# Fitting a minibinder to the helical face of an Hpt domain

A surface that mixes leucines with acidic side chains poses an awkward chemical problem: covering the hydrocarbon can also deprive nearby carboxylates of water. The Hpt domain-containing protein from Calditrichota presented such a surface to an 85-residue minibinder.

Target sequence: MHDTIIDQQELMERIGGDMELLEELLELFEEDYPELLASIQHAIEIQDGESLKRSAHTLKGAVGNFAALKAHALAFELEKKGEAGDFSDASTLLTQLESAIHEFKDALKALAPSV

Starting binder sequence: MKKKRKATVRIRDGNEKKVIDVIAEYEEKKGYVEYTVDFEYDGEKYTITWKDEDPYGIIYVFYLPPKSNPNKPFRVIVHLELNLQ

Predicted structure:
Amino acid sequence: MHDTIIDQQELMERIGGDMELLEELLELFEEDYPELLASIQHAIEIQDGESLKRSAHTLKGAVGNFAALKAHALAFELEKKGEAGDFSDASTLLTQLESAIHEFKDALKALAPSV
Amino acid sequence: MKKKRKATVRIRDGNEKKVIDVIAEYEEKKGYVEYTVDFEYDGEKYTITWKDEDPYGIIYVFYLPPKSNPNKPFRVIVHLELNLQ
């Protein structure tokens, strides 16, 4: 499992050093994040593999924009479970993913304090 | 078989910011989705067409040259409405 909260070198390469882009991407993530997590949780509750795959894939891409390697790996595990129709440990992975997301959001705020 | 999906276009042009509500048109093809958005900014019309081999992506970043000054590109973020039903 990846323990890196954010790969800062990769992040800077992705955003080209544009801290304003980083702030905008984080704003958009904040808009999307609650619904994405709710969709994953619901998919696990009703054991809908296709919904789990789609929602986890979207969240994986979203956290990947920030080089948030730990969150990305956890989202990828959930996507693979959705593809396989395998819900074992899915709730545990979701809890770990929520924690990893809070970790990387805190790290981003330390890198890019508000205006 | 073009489908429609709500999106926003977020423009950054130097110190200027604009957010424009748009409708993205898209077509599912073998192995990718092709998107098109149209918008108007500063009196000029723009069309962005792109392919997404990762079919559940929702945020895309582009740099576009205006006709009047192609050496000063502006940044556009296309943010697709979540489609999680």
């Amino acid at each position: 499992m990846h323990d890196t909260i954010i790969d800062q070198q990769e992040l800077m390469e992705r955003i080209g050093g544009d801290m304003e882009l980083l702030e905008e991407l984080l704003e958009l993530f904040e808009e999307d994040y609650p619904e994405l997590l709710a969709s994953i949780q619901h998919a696990i509750e009703i054991q809908d593999g296709e919904s789990l795959k789609r929602s986890a894939h979207t969240l994986k891409g979203a956290v990947g924009n920030f080089a948030a390697l730990k969150a990305h790996a956890l989202a990828f595990e959930l996507e693979k479970k959705g593809e396989a129709g395998d819900f074992s440990d899915a709730s545990t992975l979701l809890t770990q993913l929520e924690s990893a997301i809070h970790e990387f959001k805190d790290a981003l705020k330390a890198l890019a304090p508000s205006v | 078989m073009k489908k429609k999906r709500k999106a926003t276009v977020r423009i950054r042009d130097g110190n200027e910011k604009k957010v424009i509500d748009v409708i993205a048109e898209y077509e599912e093809k073998k192995g990718y989705v092709e998107y098109t958005v149209d918008f108007e900014y500063d009196g000029e019309k723009y069309t962005i067409t792109w392919k997404d081999e990762d079919p559940y992506g929702i945020i895309y970043v582009f740099y576009l040259p205006p006709k009047s000054n192609p050496n000063k590109p502006f940044r556009v973020i296309v943010h697709l409405e979540l489609n999680l039903q």

All structures and changes in binding described here were predictions of a computational model, not experimental observations. Each design was made from, and compared with, the best one so far, called the reference. Mutations always refer to the binder, and target residues are identified as such.

## The central leucine and its surroundings

The first design carried I59V, in the fifth strand, where isoleucine rested against target L28. Computed binding went up, and this design became the reference. Valine kept the same contact with one carbon fewer. It may have fitted more comfortably, although the contacts alone did not explain the gain.

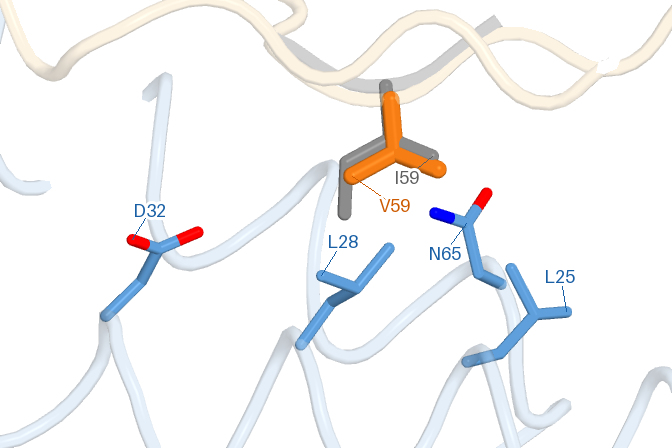
I59V is shown with target L25, L28, D32 and N65, with the old side chain gray, the new one orange and target residues blue, as in all close-ups. Dashes in these pictures mark polar contacts in a single prediction; only those that persist from model to model count as bonds in the text.

The next design combined the loop mutations I58E, L82M, L84F and Q85E. I58 lay against target D32 and T58, the leucines covered the region around target E35 and L36, and Q85 grazed target R54. The combination was predicted to bind worse. M82 kept the old contacts, but F84 left target E35 and E85 had no lasting partner. E58 put a negative charge beside target D32, making repulsion a plausible cause.

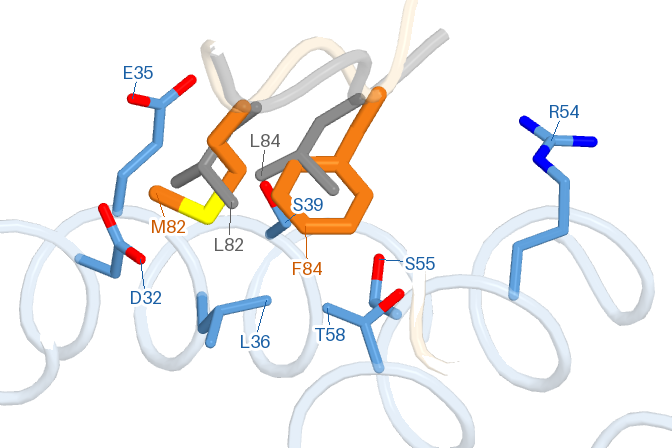
L82M and L84F are shown with target D32, E35, L36, S39, R54, S55 and T58.

Y56N, V59Q, R75Y and Q85D came next. Y56 lay across target R54, H57 and T58, V59 met target L28, R75 formed salt bridges with target D18 and E24, and Q85 brushed target R54. Computed binding went down. Q59 gained a hydrogen bond to the backbone of target L25, but N56 shifted to target H57 and G61, and Y75 retained only a contact with target L21. Binder R10 also lost its bridge to target E27, so weaker charge pairing probably contributed.

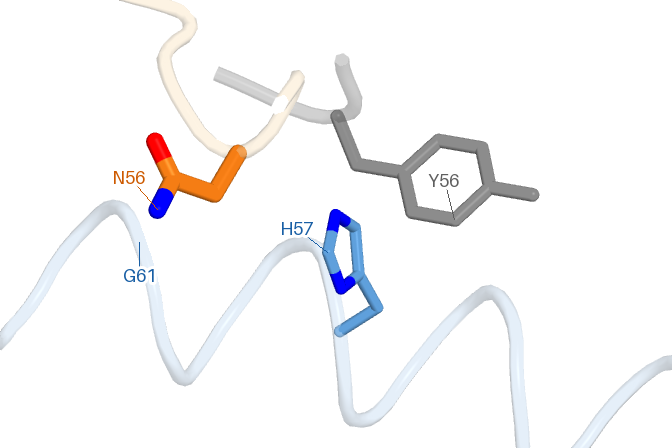
Y56N is shown with target H57 and G61, with the old binder superimposed on the new pose.

## The sixth strand and neighboring loops

Another design carried I77L, H79F, L82P and L84F. I77 touched target L21 and E24, H79 touched target L28 and hydrogen-bonded to target D32, and the loop leucines lay by target E35 and L36. The set was predicted to be very harmful. No reliable complex emerged, so new contacts could not be assigned. Phenylalanine could not supply the histidine's hydrogen bond and proline restricts the backbone, but neither effect was isolated.

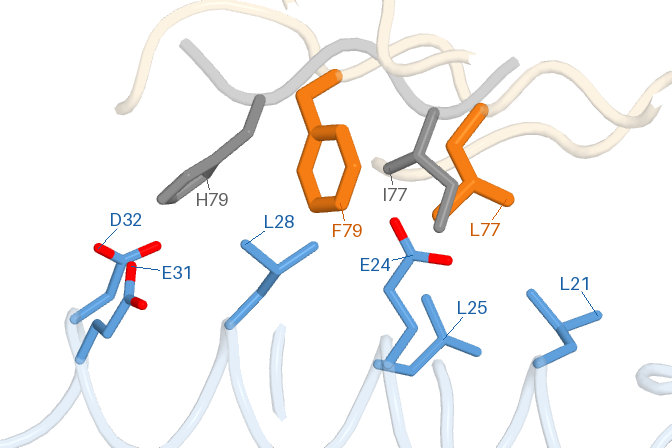
I77L and H79F are shown with target L21, E24, L25, L28, E31 and D32.

H79V alone then replaced the histidine that spanned target L28 and D32. Computed binding fell sharply. Valine still reached the leucine, but the hydrogen bond vanished, along with the contacts of binder I58 with target D32, V59 with target L28 and R10 with target E27. Histidine apparently steadied the region by offering a ring to the leucine and a polar nitrogen to the aspartate.

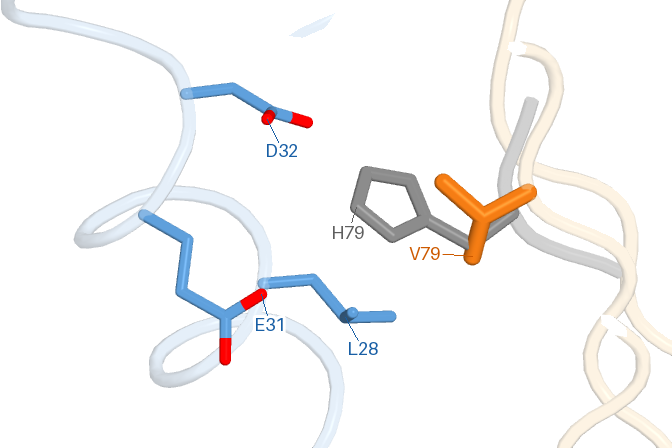
H79V is shown with target L28, E31 and D32.

I58L changed the branching of the side chain beside target D32 and T58. It was predicted to be harmless, and the reference stayed. Leucine kept both contacts, as suited an uncharged residue of equal size. Elsewhere, Q85 gained a backbone hydrogen bond to target R54, while L82 left target D32.

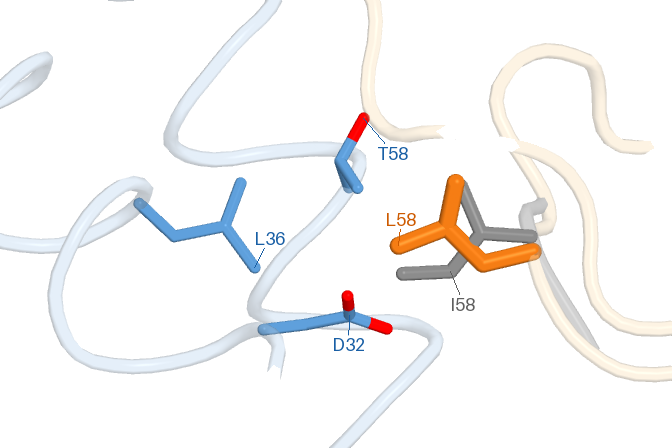
I58L is shown with target D32, L36 and T58.

Y56N, I77T, L84F and Q85R followed. The old residues lay, respectively, over target R54, H57 and T58, against target L21 and E24, around target L36, and loosely by target R54. Computed binding was essentially unchanged, and the design was not retained. N56 hydrogen-bonded to the backbone of target R54, T77 hydrogen-bonded to target E24, F84 met target L36, S55 and T58, and R85 stayed free. The new polar contacts may have offset reduced packing and the loss of R10's bridge to target E27.

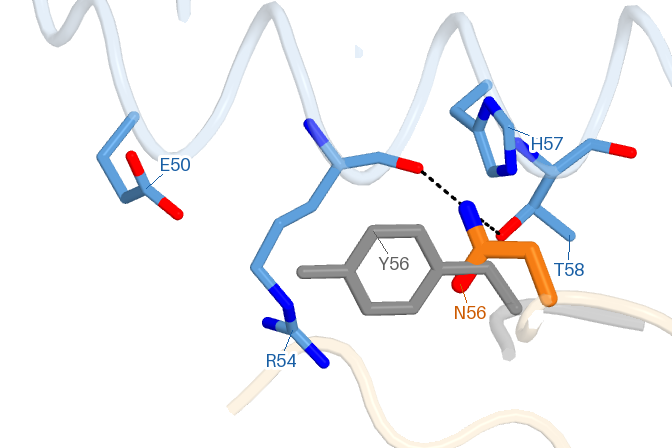
Y56N is shown with target E50, R54, H57 and T58.

The single mutation I77E replaced the isoleucine against target L21 and E24. This design was predicted to bind much worse, and the model could not place it reliably. In the earlier arrangement, a carboxylate here would have faced both a leucine and another acid, a likely penalty that neutral threonine had avoided.

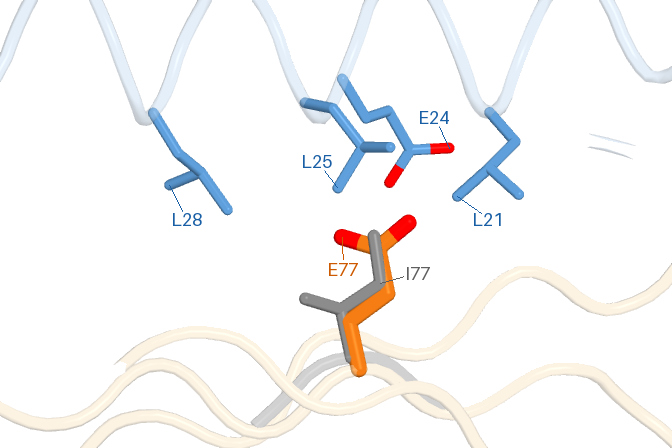
I77E is superimposed on the earlier design's pose, with target L21, E24, L25 and L28.

## The acidic rim

The next design combined R10K, D54E, R75Y and Q85H. R10, in the first strand, paired with target E27, and R75 with target D18 and E24. D54 hydrogen-bonded to target H57, and Q85 skimmed target R54. Computed binding went down. E54 kept a backbone hydrogen bond and H85 remained marginal, but K10 and Y75 touched only target leucines. Binder R12 also lost its bridge to target E20. Leaving these acids unpaired was the likely cost.

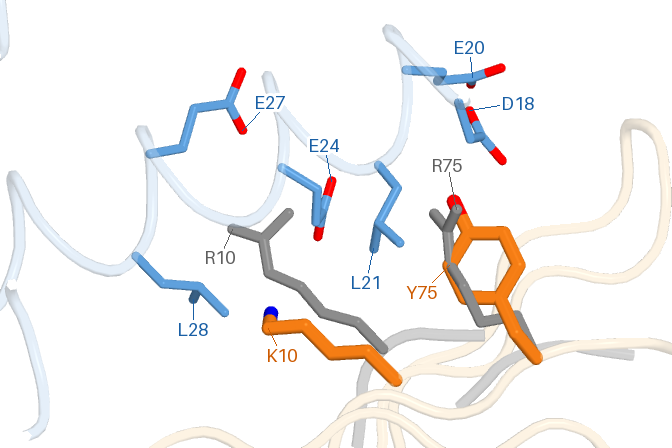
R75Y and R10K are shown with target D18, E20, L21, E24, E27 and L28.

K4L, K17R, I58L and E81K were then introduced together. Of the old residues, only I58 had persistent contacts, with target D32 and T58. The set was predicted to be helpful and became the reference. R17, in the second strand, formed a salt bridge with target E20, and loop residue K81 formed one with target E31. L4 stayed out of contact and I58L had been neutral alone, so the added charge pairs offered the likeliest explanation.

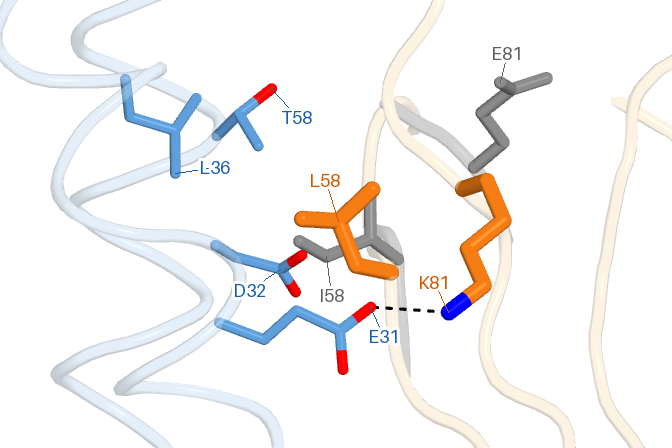
I58L and E81K are shown with target E31, D32, L36 and T58.

R10K, Y56D, V59S and K81M altered residues that met target E27, the R54 to T58 stretch, L28 and E31, respectively. The design was predicted to bind worse. D56 hydrogen-bonded to target H57 and G61, and S59 to target N65. These bonds apparently could not repay the losses: neither K10 nor M81 paired with an acid, S59 left target L28, and binder D54 lost its bond to target H57.

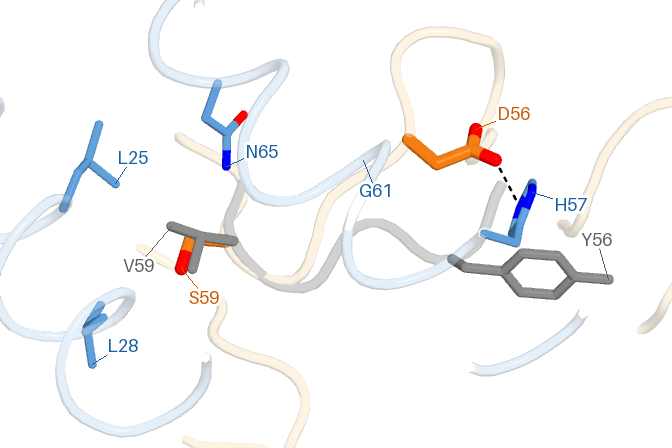
Y56D and V59S are shown with target L25, L28, H57, G61 and N65, with the old binder superimposed on the new pose.

Another design carried R10Q, R12W, V59A and R75K. The arginines paired with target D18, E20, E24 and E27, while V59 rested on target L28. Computed binding dropped steeply. K75 preserved its salt bridges but left target L21, and Q10, W12 and A59 made only glancing contacts. Binder R17 switched from target E20 to E27. The simultaneous loss of positive charge and nonpolar packing probably accounted for the drop.

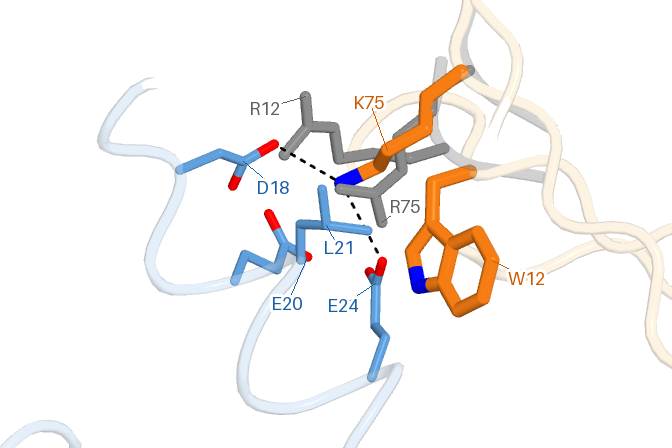
R75K and R12W are shown with target D18, E20, L21 and E24.

## The outer loops and the strands between them

N71S changed a loop residue with no regular target partner. Computed binding held level, and the reference stayed. Serine likewise made no contact, consistent with a position outside the interface.

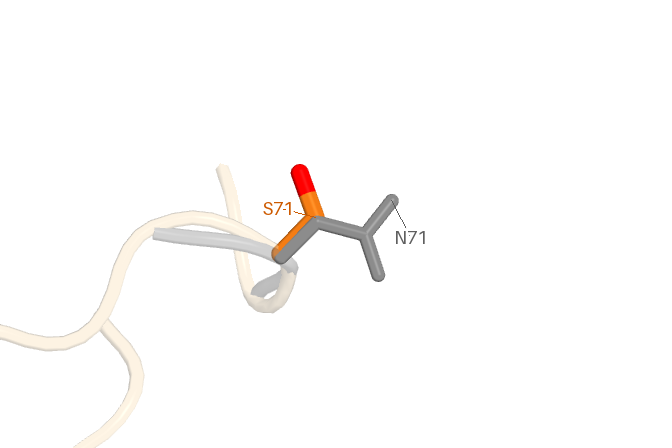
N71S is shown, with no target residue near enough to draw.

E53Y replaced another loop residue that did not engage the target. It was predicted to be harmless and was not retained. Tyrosine found no partner, so its larger surface apparently added nothing.

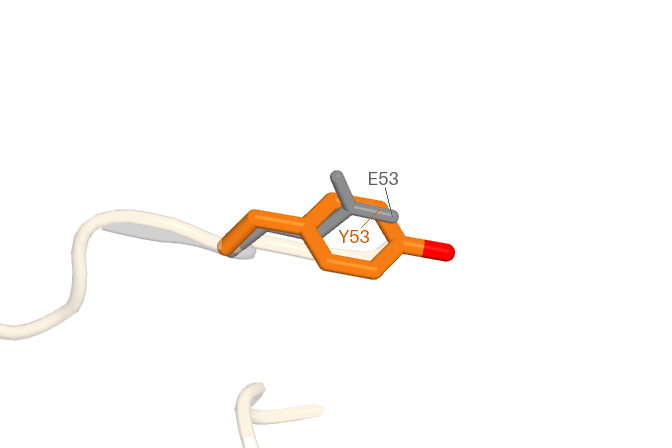
E53Y is shown, with no target residue near enough to draw.

M1G, N69D, F74L and L84F changed residues that all lacked persistent contacts in the current reference. Computed binding went up, making this the new reference. Only F84 reached the target, lying against E35, while binder V61 gained contact with target L21. The ring may have covered the glutamate's hydrocarbon stem, but L84F had also appeared in neutral and poorer designs, and indirect effects of the other mutations remained possible.

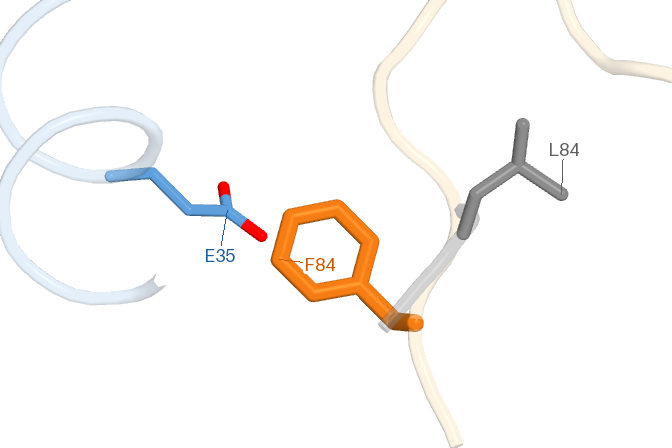
L84F is shown with target E35, with the old binder superimposed on the new pose.

R17E, D54G, V59A and Y63R came next. R17 paired with target E20, D54 bonded to target H57, V59 met target L28, and Y63 grazed target D18 and L21. The design was predicted to bind far worse. E17 sat near the negative charge of target E24, G54 lost contact, and A59 and R63 touched the target only lightly. Repulsion probably compounded the lost hydrogen bond and looser packing.

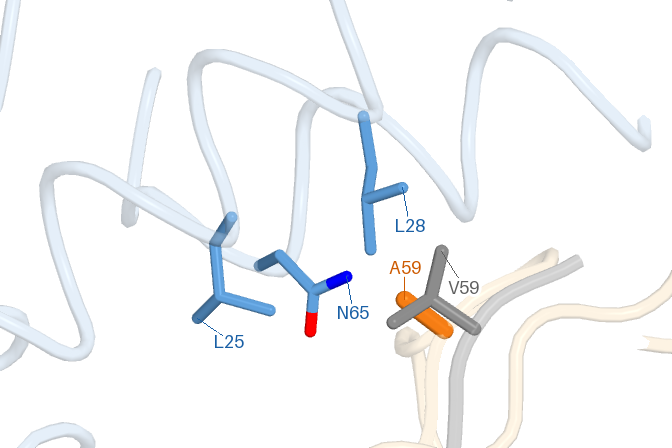
V59A is shown with target L25, L28 and N65.

I77S, H79L, K81G and F84W replaced the partners of target L21 and E24, L28 and D32, E31, and E35, respectively. The set was predicted to be very harmful, and no dependable binding arrangement emerged. Leucine could not supply the hydrogen bond to target D32, nor glycine the bridge to target E31. Those losses were plausible causes, though individual effects could not be separated.

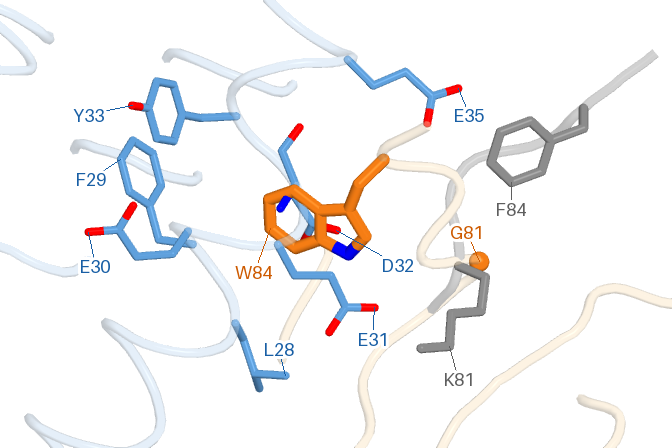
F84W and K81G are superimposed on the earlier design's pose, with target L28, F29, E30, E31, D32, Y33 and E35.

## The whole interface

The best design carried M1G, K4L, K17R, I58L, I59V, N69D, F74L, E81K and L84F. It was predicted to bind far better than the starting binder, with a confidently modelled interface.

Final binder sequence: GKKLRKATVRIRDGNERKVIDVIAEYEEKKGYVEYTVDFEYDGEKYTITWKDEDPYGLVYVFYLPPKSDPNKPLRVIVHLKLNFQ

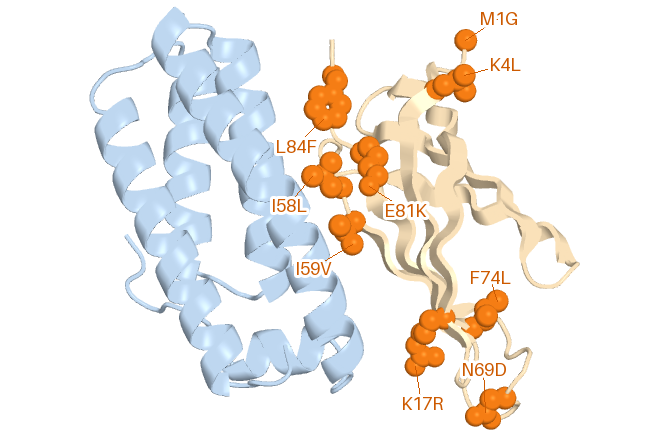
The final complex is shown with the target pale blue, the binder pale orange and side chains that differ from the start as orange spheres.

The predictions favored a nonpolar center, with binder V59 on target L28 and V61 and I77 on target L21. At position 59, valine outperformed isoleucine, while smaller or polar residues appeared only in poorer designs. H79, which served both target L28 and D32, was best kept: every design replacing it fared much worse.

Around this center, the predictions favored positive charge: binder R10, R12, R17 and R75 facing target D18, E20, E24 and E27, and K81 facing target E31. In the loops, D54 and Y56 engaged the helix around target H57, position 58 accepted isoleucine or leucine, and L82 and F84 covered the region near target E35. The changes to avoid were removing the rim's positive charges and placing acids near the target's carboxylates, clearly at binder position 77 and probably at 17 and 58.